Target, a cyclic nucleotide-binding domain-containing protein: MGYEAINLIDKFARIDAQWSPRVVAEMNDVQFKLAKIEGEFIWHRHDDTDEVFIVIEGRLVLEFRDGRVELGSGEMFVVPRGVEHRPIADGECRIMLVEPRGVVNTGDAGGDRTAPNDLWV

Starting binder: GQTISFELDLKKGIVKLEIKKEPNGLASVDLIAVDEDGNEELLAEAELEGESELSELQNYLDEEDREEFKKAVIAAFRFALGMNVDIEFEDAN

Predicted starting complex, target first:
């Protein structure tokens, strides 16, 4: 029986692309993902799920239509479902995203889908 | 199902992508034009079964917007949906 911590610094070193989340852990139906981000993402909204942004290193602005929140290292914010937002990072920012796993195909409903979930590291 | 909406600020104007995942694992993508007053017009619908269907959505946009549209779609699926899509364009070049 081996109990081992997940070292986030080591995991970030294995991420070779920006804006490309990698799953590092699951708890029930929730995934913990790491991403390196820089620049502006597009405006978007998840209508069915909340989304957590945790800043591990750097600075992140979550822009909303009616406001914004700035997050530094060690800070987090929960974007409620239905709330449109745009992440903005002035320099490279290392974040953790926490959100439910996507819809899983069952039976013959899946068709020709390759992978419904993110890559692991 | 799950619905995710993206807004793209293209050279010729704003468009939205609305992606609806159904319980059977199929998904649909609506391409919607948004005018200056915020009025919406459905331009096209596609099924999310293969990258060729997504590539065809660009045909409903001005040619100067197509490359930016492709980049935004790839980024949106990768970052916000956790899905890698491989879109190749084989026209006009």
């Amino acid at each position: 029986m081996g109990y081992e911590a997940i070292n986030l610094i080591d995991k970030f070193a294995r991420i070779d692309a920006q804006w490309s989340p990698r799953v590092v852990a699951e708890m029930n139906d929730v995934q913990f993902k790491l991403a390196k981000i820089e620049g502006e993402f597009i405006w978007h909204r998840h209508d069915d799920t909340d989304e957590v942004f945790i800043v591990i290193e750097g600075r992140l602005v979550l822009e909303f239509r009616d406001g914004r929140v700035e997050l530094g290292s060690g800070e987090m914010f929960v974007v409620p479902r239905g709330v449109e937002h745009r992440p903005i990072a002035d320099g490279e920012c290392r974040i953790m995203l926490v959100e439910p796993r996507g819809v899983v195909n069952t039976g013959d409903a899946g068709g020709d889908r390759t992978a419904p979930n993110d890559l692991w590291v | 199902g799950q619905t995710i909406s993206f807004e793209l600020d293209l050279k010729k104007g704003i468009v939205k992508l609305e992606i609806k995942k159904e319980p059977n694992g199929l998904a649909s993508v609506d391409l919607i034009a948004v005018d200056e007053d915020g009025n919406e017009e459905l331009l096209a619908e596609a099924e999310l079964e293969g990258e060729s269907e997504l590539s065809e959505l660009q045909n409903y946009l001005d040619e100067e917007d197509r490359e930016e549209f492709k980049k935004a779609v790839i980024a949106a699926f990768r970052f916000a949906l956790g899905m890698n899509v491989d879109i190749e364009f084989e026209d006009a070049n």

The binder's first strand pairs with the target strand spanning Trp43 to His46, while its second helix faces the target's Trp19, Pro21 and Phe41. Nothing here is measured: every structure and outcome is a computer prediction. Each mutant alters the binder and is compared with the baseline, the best design so far.

Q: What happens with glutamate 7 to proline, leucine 48 to phenylalanine and glycine 82 to tryptophan?

A: The mutant is computed to be strongly unfavorable, with no reliable placement on the target. Glu7 normally makes a backbone hydrogen bond with target Trp43 and a salt bridge with target Arg65. Proline lacks both an amide hydrogen and a charge, though the bulkier loop residues may also be responsible.

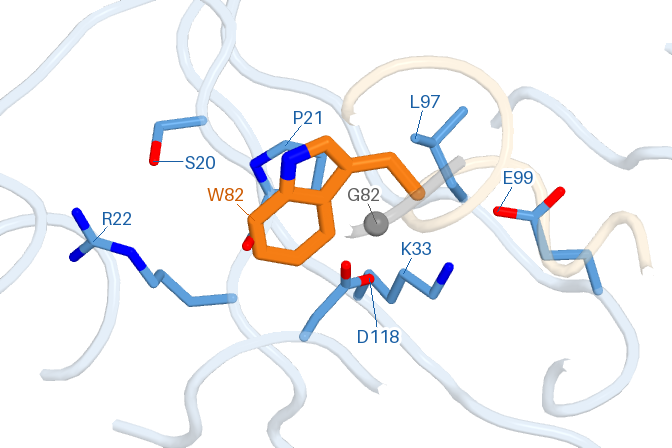
Glycine 82 to tryptophan, overlaid on the baseline pose near target Pro21 and Asp118, with the old residue gray, the new one orange and the target blue. Only one of the repeated predictions is pictured each time, with dashes for its possible hydrogen bonds; the description keeps to bonds found in a majority of the models.

Q: How about leucine 48 to asparagine with arginine 78 to leucine?

A: These are expected to hurt badly, leaving the pose uncertain. In the baseline, Arg78 rests against target Ser20, and leucine may suit that polar neighbor poorly. Leu48 has no lasting target contact, so any effect there is probably indirect.

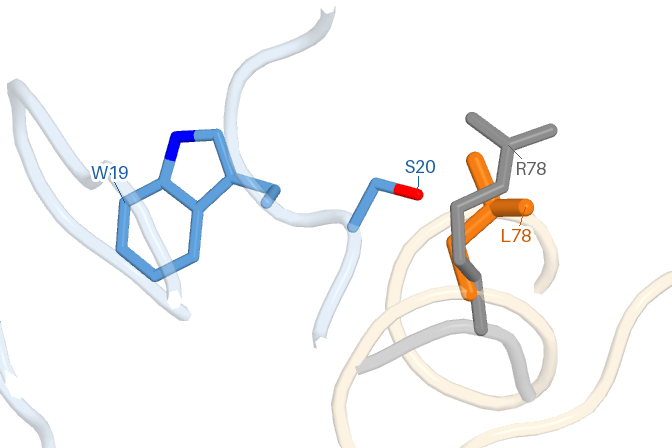
Arginine 78 to leucine, beside target Trp19 and Ser20.

Q: What about glutamate 49 to leucine and alanine 72 to proline?

A: Again the pair is computed to be highly unfavorable, without a dependable pose. Glu49 makes no consistent target contact and Ala72 only grazes target Ile42, but proline could distort the second helix.

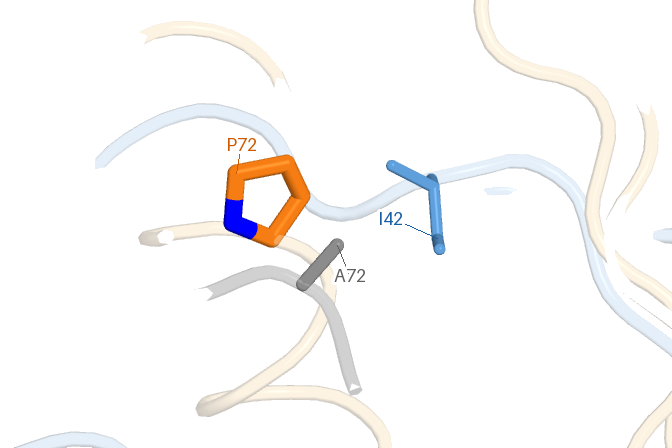
Alanine 72 to proline, near target Ile42.

Q: And alanine 75 to aspartate with glycine 82 to tyrosine?

A: This mutant is expected to hurt greatly, and cannot be placed with confidence. Ala75 brushes target Phe41, an awkward neighbor for a charge. Gly82 skims the target loop from Pro116 to Asp118, where a large ring may not fit.

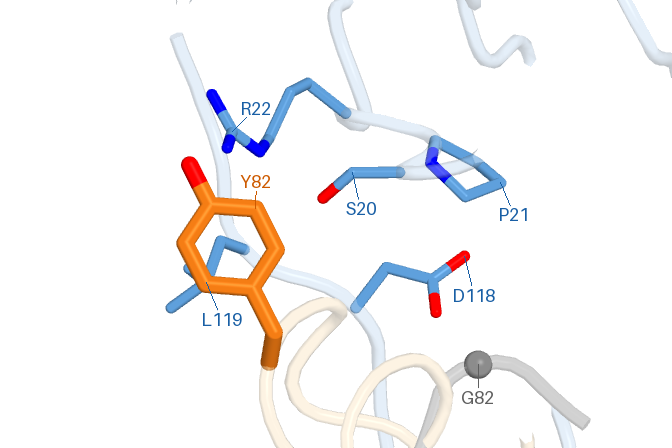
Glycine 82 to tyrosine, overlaid on the baseline pose near target Pro21, Asp118 and Leu119.

Q: What follows from isoleucine 4 to serine and glutamate 7 to tyrosine?

A: Together they are computed to be favorable and become the baseline. Ser4 keeps isoleucine's contact with target His46 and adds a hydrogen bond to it. Tyr7 preserves the backbone pairing, gives up the salt bridge, lies against target Trp43 and Glu84, and hydrogen-bonds to target Arg45. Either mutation could supply the gain.

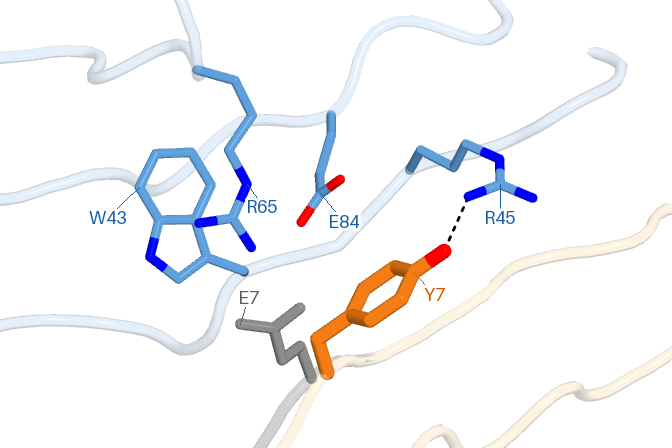
Glutamate 7 to tyrosine, among target Trp43, Arg45, Arg65 and Glu84.

Q: How do serine 4 to asparagine and serine 5 to glutamate fare?

A: They are expected to hurt. Asn4 still hydrogen-bonds to target His46 but no longer nestles against it. Glu5 gains a salt bridge with target Arg45, yet approaches the negative target Asp47, and binder Tyr7 loses its bond to Arg45. These costs may outweigh the new charge pair.

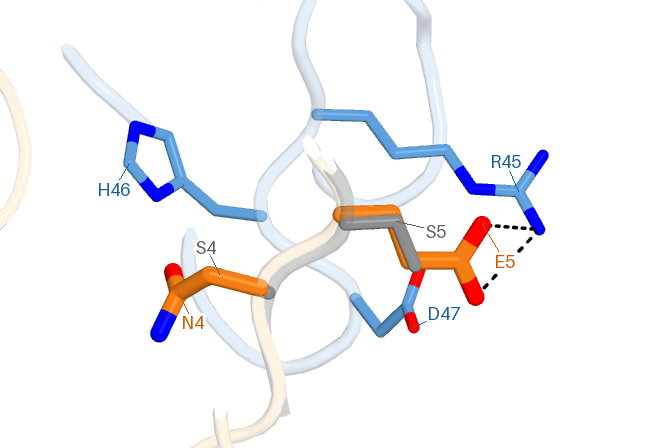
Serine 4 to asparagine and serine 5 to glutamate, along target Arg45, His46 and Asp47.

Q: What of lysine 21 to isoleucine, alanine 72 to aspartate and alanine 80 to aspartate?

A: The trio is computed to be roughly neutral, so the baseline stays. Ile21 touches target Val103 as lysine does, and Asp72 makes fuller contact with target Ile42. Asp80 remains against target Phe41 and hydrogen-bonds to target His46, but sits near the like-charged target Glu51. Gains and costs may cancel.

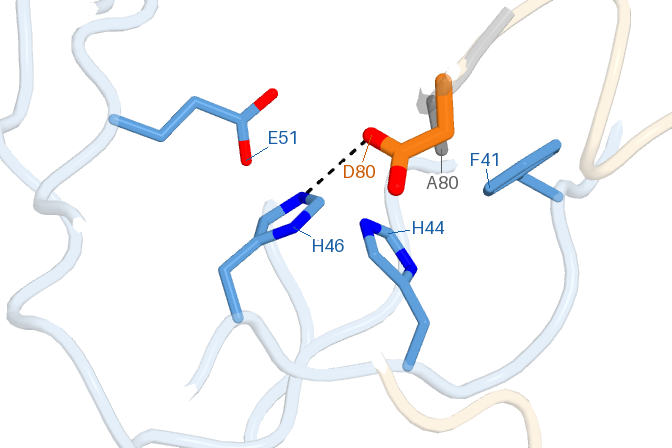
Alanine 80 to aspartate, with target Phe41, His44, His46 and Glu51.

Q: Suppose we change phenylalanine 6 to tryptophan, lysine 21 to methionine and glycine 25 to arginine?

A: The result is computed to be very unfavorable. Trp6 retains target Ile42 and His44 and also reaches Phe41. Met21 stays against target Val103, which Arg25 only brushes. The contacts do not explain so large a loss.

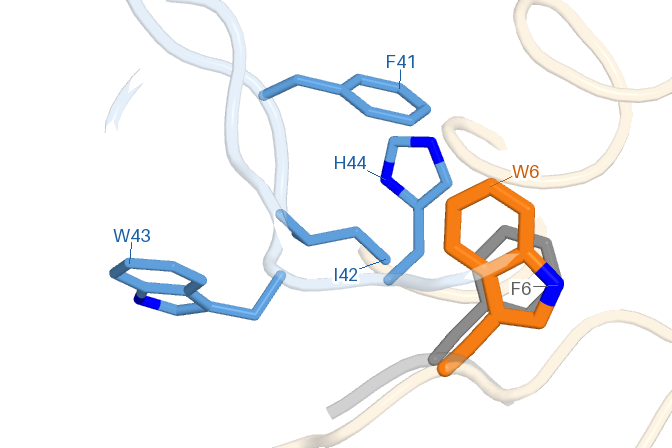
Phenylalanine 6 to tryptophan, beside target Phe41, Ile42 and His44.

Q: What comes of serine 4 to arginine and phenylalanine 79 to tryptophan?

A: They are expected to hurt severely, and no trustworthy pose emerges. Phe79 fills a hydrophobic pocket formed by target Trp19, Pro21, Ile37, Phe41 and Leu97. Tryptophan may overfill it, and arginine may be too long to replace serine beside target His46.

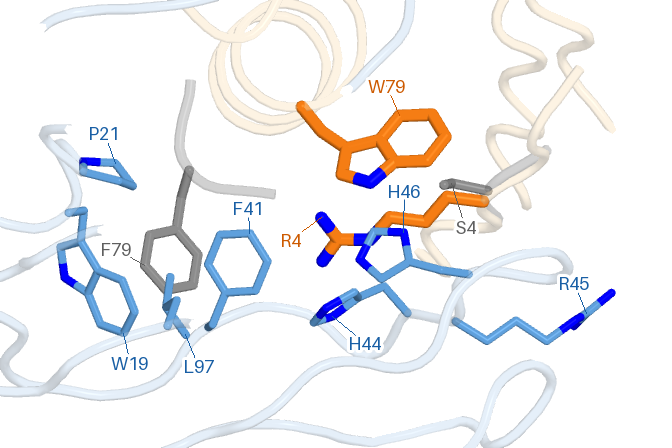
Serine 4 to arginine and phenylalanine 79 to tryptophan, overlaid on the baseline pose near target Trp19, Phe41, His46 and Leu97.

Q: And glycine 1 to serine with phenylalanine 79 to proline?

A: This pair is computed to be deeply unfavorable, with the binder's placement again unresolved. Gly1 merely grazes target Asp48, so the likelier cause is proline, which removes the pocket-filling ring and can disrupt a helix.

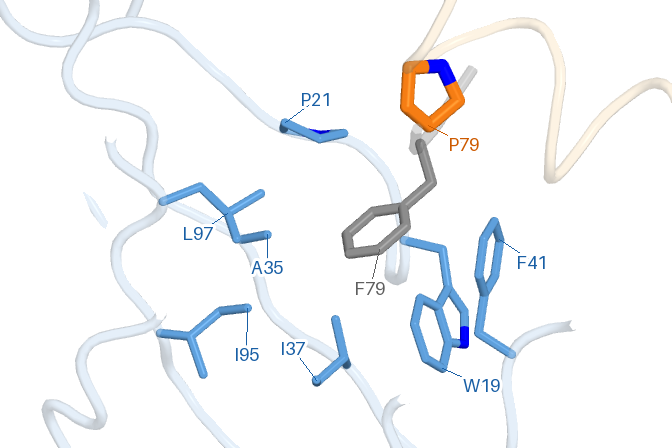
Phenylalanine 79 to proline, overlaid on the baseline pose among target Trp19, Pro21, Ile37, Phe41 and Leu97.

Q: What do glutamate 51 to tryptophan and arginine 78 to tyrosine do?

A: The two are expected to hurt. Trp51, in the first helix, finds new contacts with target Arg113 and Thr114. Tyr78, however, leaves target Ser20 and only skims Trp19 and Pro21, perhaps costing more than tryptophan adds.

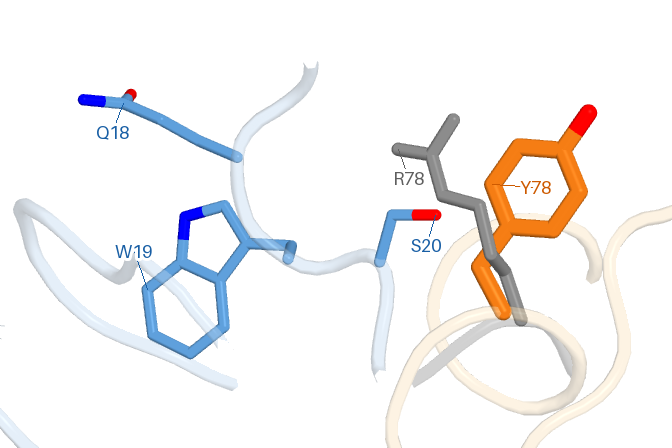
Arginine 78 to tyrosine, near target Gln18, Trp19 and Ser20.

Q: How about lysine 21 to arginine with glycine 50 to aspartate?

A: The pair is expected to help, and both mutations enter the baseline. Arg21 lies against target Val103 just as lysine does, while Asp50 drops glycine's faint contact with target Arg113. The contacts offer no clear reason for the gain.

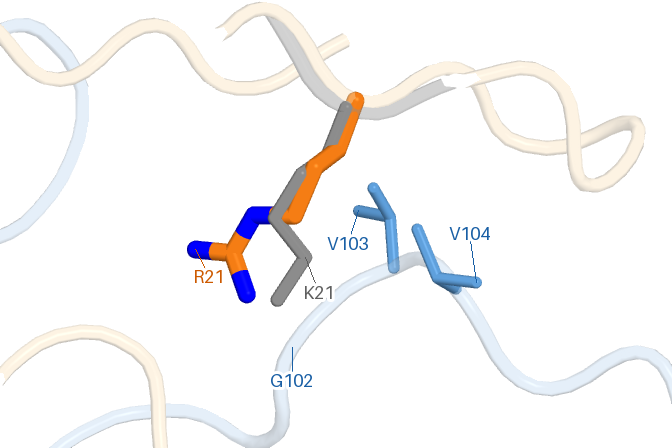
Lysine 21 to arginine, beside target Gly102, Val103 and Val104.

Q: What happens with serine 4 to valine and arginine 78 to lysine?

A: This mutant is computed to be unfavorable. Lys78 keeps target Ser20, adds Trp19 and hydrogen-bonds to the backbone of target Gln18. Val4 still touches target His46 but cannot hydrogen-bond through its side chain, a plausible source of the loss.

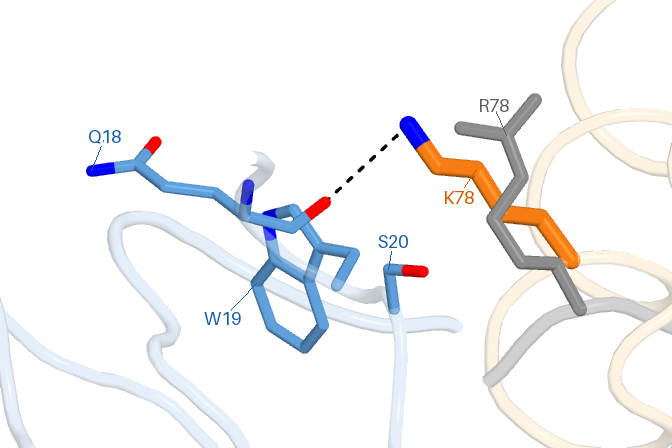
Arginine 78 to lysine, with target Gln18, Trp19 and Ser20.

Q: What about tyrosine 7 to glutamate, arginine 21 to isoleucine and alanine 72 to aspartate?

A: The combination is computed to be favorable and is carried forward. Glu7 trades tyrosine's side-chain contacts for the original salt bridge with target Arg65, despite the nearby target Glu84. Ile21 only brushes target Gly102 and Val103, but binder Pro23 gains a backbone hydrogen bond with target Val104. Asp72 settles against target Ile42. No single mutation can claim the credit.

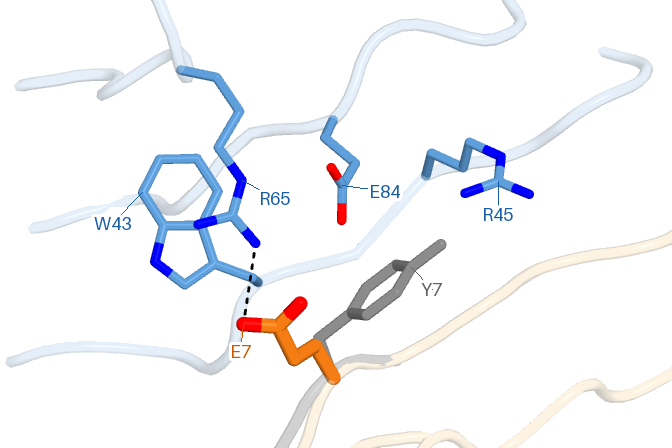
Tyrosine 7 to glutamate, among target Trp43, Arg45, Arg65 and Glu84.

Q: How do glutamate 18 to lysine and aspartate 72 to valine fare?

A: They are expected to hurt. Neither residue at position 18 holds a target contact, and Val72 meets target Ile42 as aspartate does. Elsewhere, binder Arg78 loses target Ser20 and binder Met83 loses target Pro116. Valine, a poor helix former, may shift the second helix.

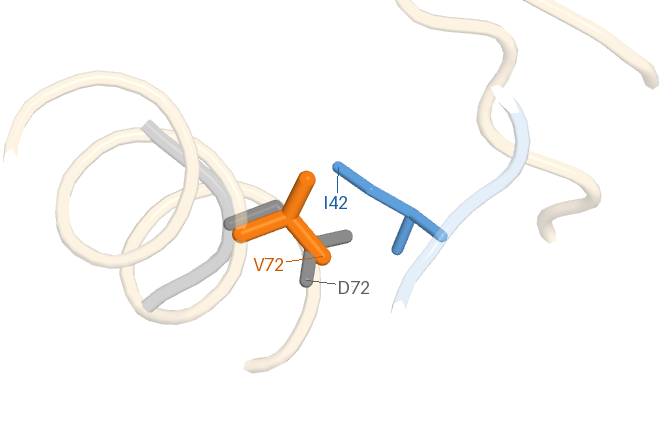
Aspartate 72 to valine, beside target Ile42.

Q: And serine 4 to isoleucine with methionine 83 to leucine?

A: The mutant is computed to be unfavorable. Leu83 keeps target Pro116 and adds Val103, but Ile4 gives up the hydrogen bond to target His46, and binder Pro23 loses its bond to target Val104. Those missing bonds may explain the decline.

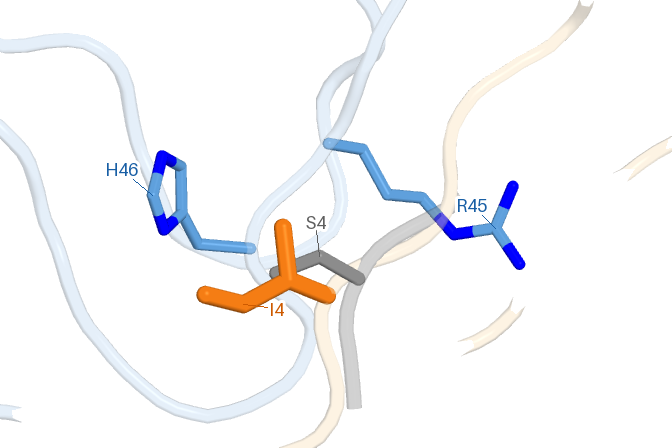
Serine 4 to isoleucine, next to target Arg45 and His46.

The best design carries isoleucine 4 to serine, lysine 21 to isoleucine, glycine 50 to aspartate and alanine 72 to aspartate. It is computed to be far more favorable than the start, with a confidently predicted interface.

Final binder: GQTSSFELDLKKGIVKLEIKIEPNGLASVDLIAVDEDGNEELLAEAELEDESELSELQNYLDEEDREEFKKDVIAAFRFALGMNVDIEFEDAN

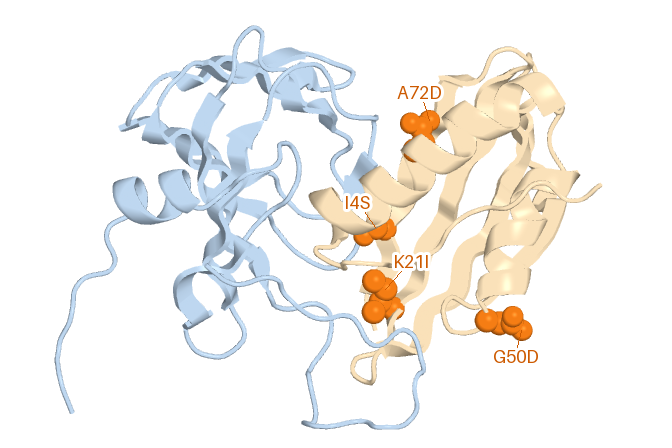
The final complex, with the target pale blue, the binder pale orange and side chains that differ from the start as orange spheres.

Because mutations always come in groups, the lessons for individual positions are inferences. The predictions favor a first strand whose residues 3, 5 and 7 pair with the backbone of target Asp47, Arg45 and Trp43. Along it, they favor a small hydrogen-bonding serine at 4 for target His46, phenylalanine at 6 against target Ile42 and His44, and glutamate at 7 facing target Arg65, although tyrosine also works there in the models.

On the second helix, they favor phenylalanine at 79 in the hydrophobic pocket, arginine at 78 beside target Ser20 and aspartate at 72 against target Ile42. Binder Pro23 and Met83 add loop contacts with target Val104 and Pro116. The predictions argue against proline in the pairing strand or second helix, larger rings at 6 and 79, a charge at 75 and aromatic bulk at 82.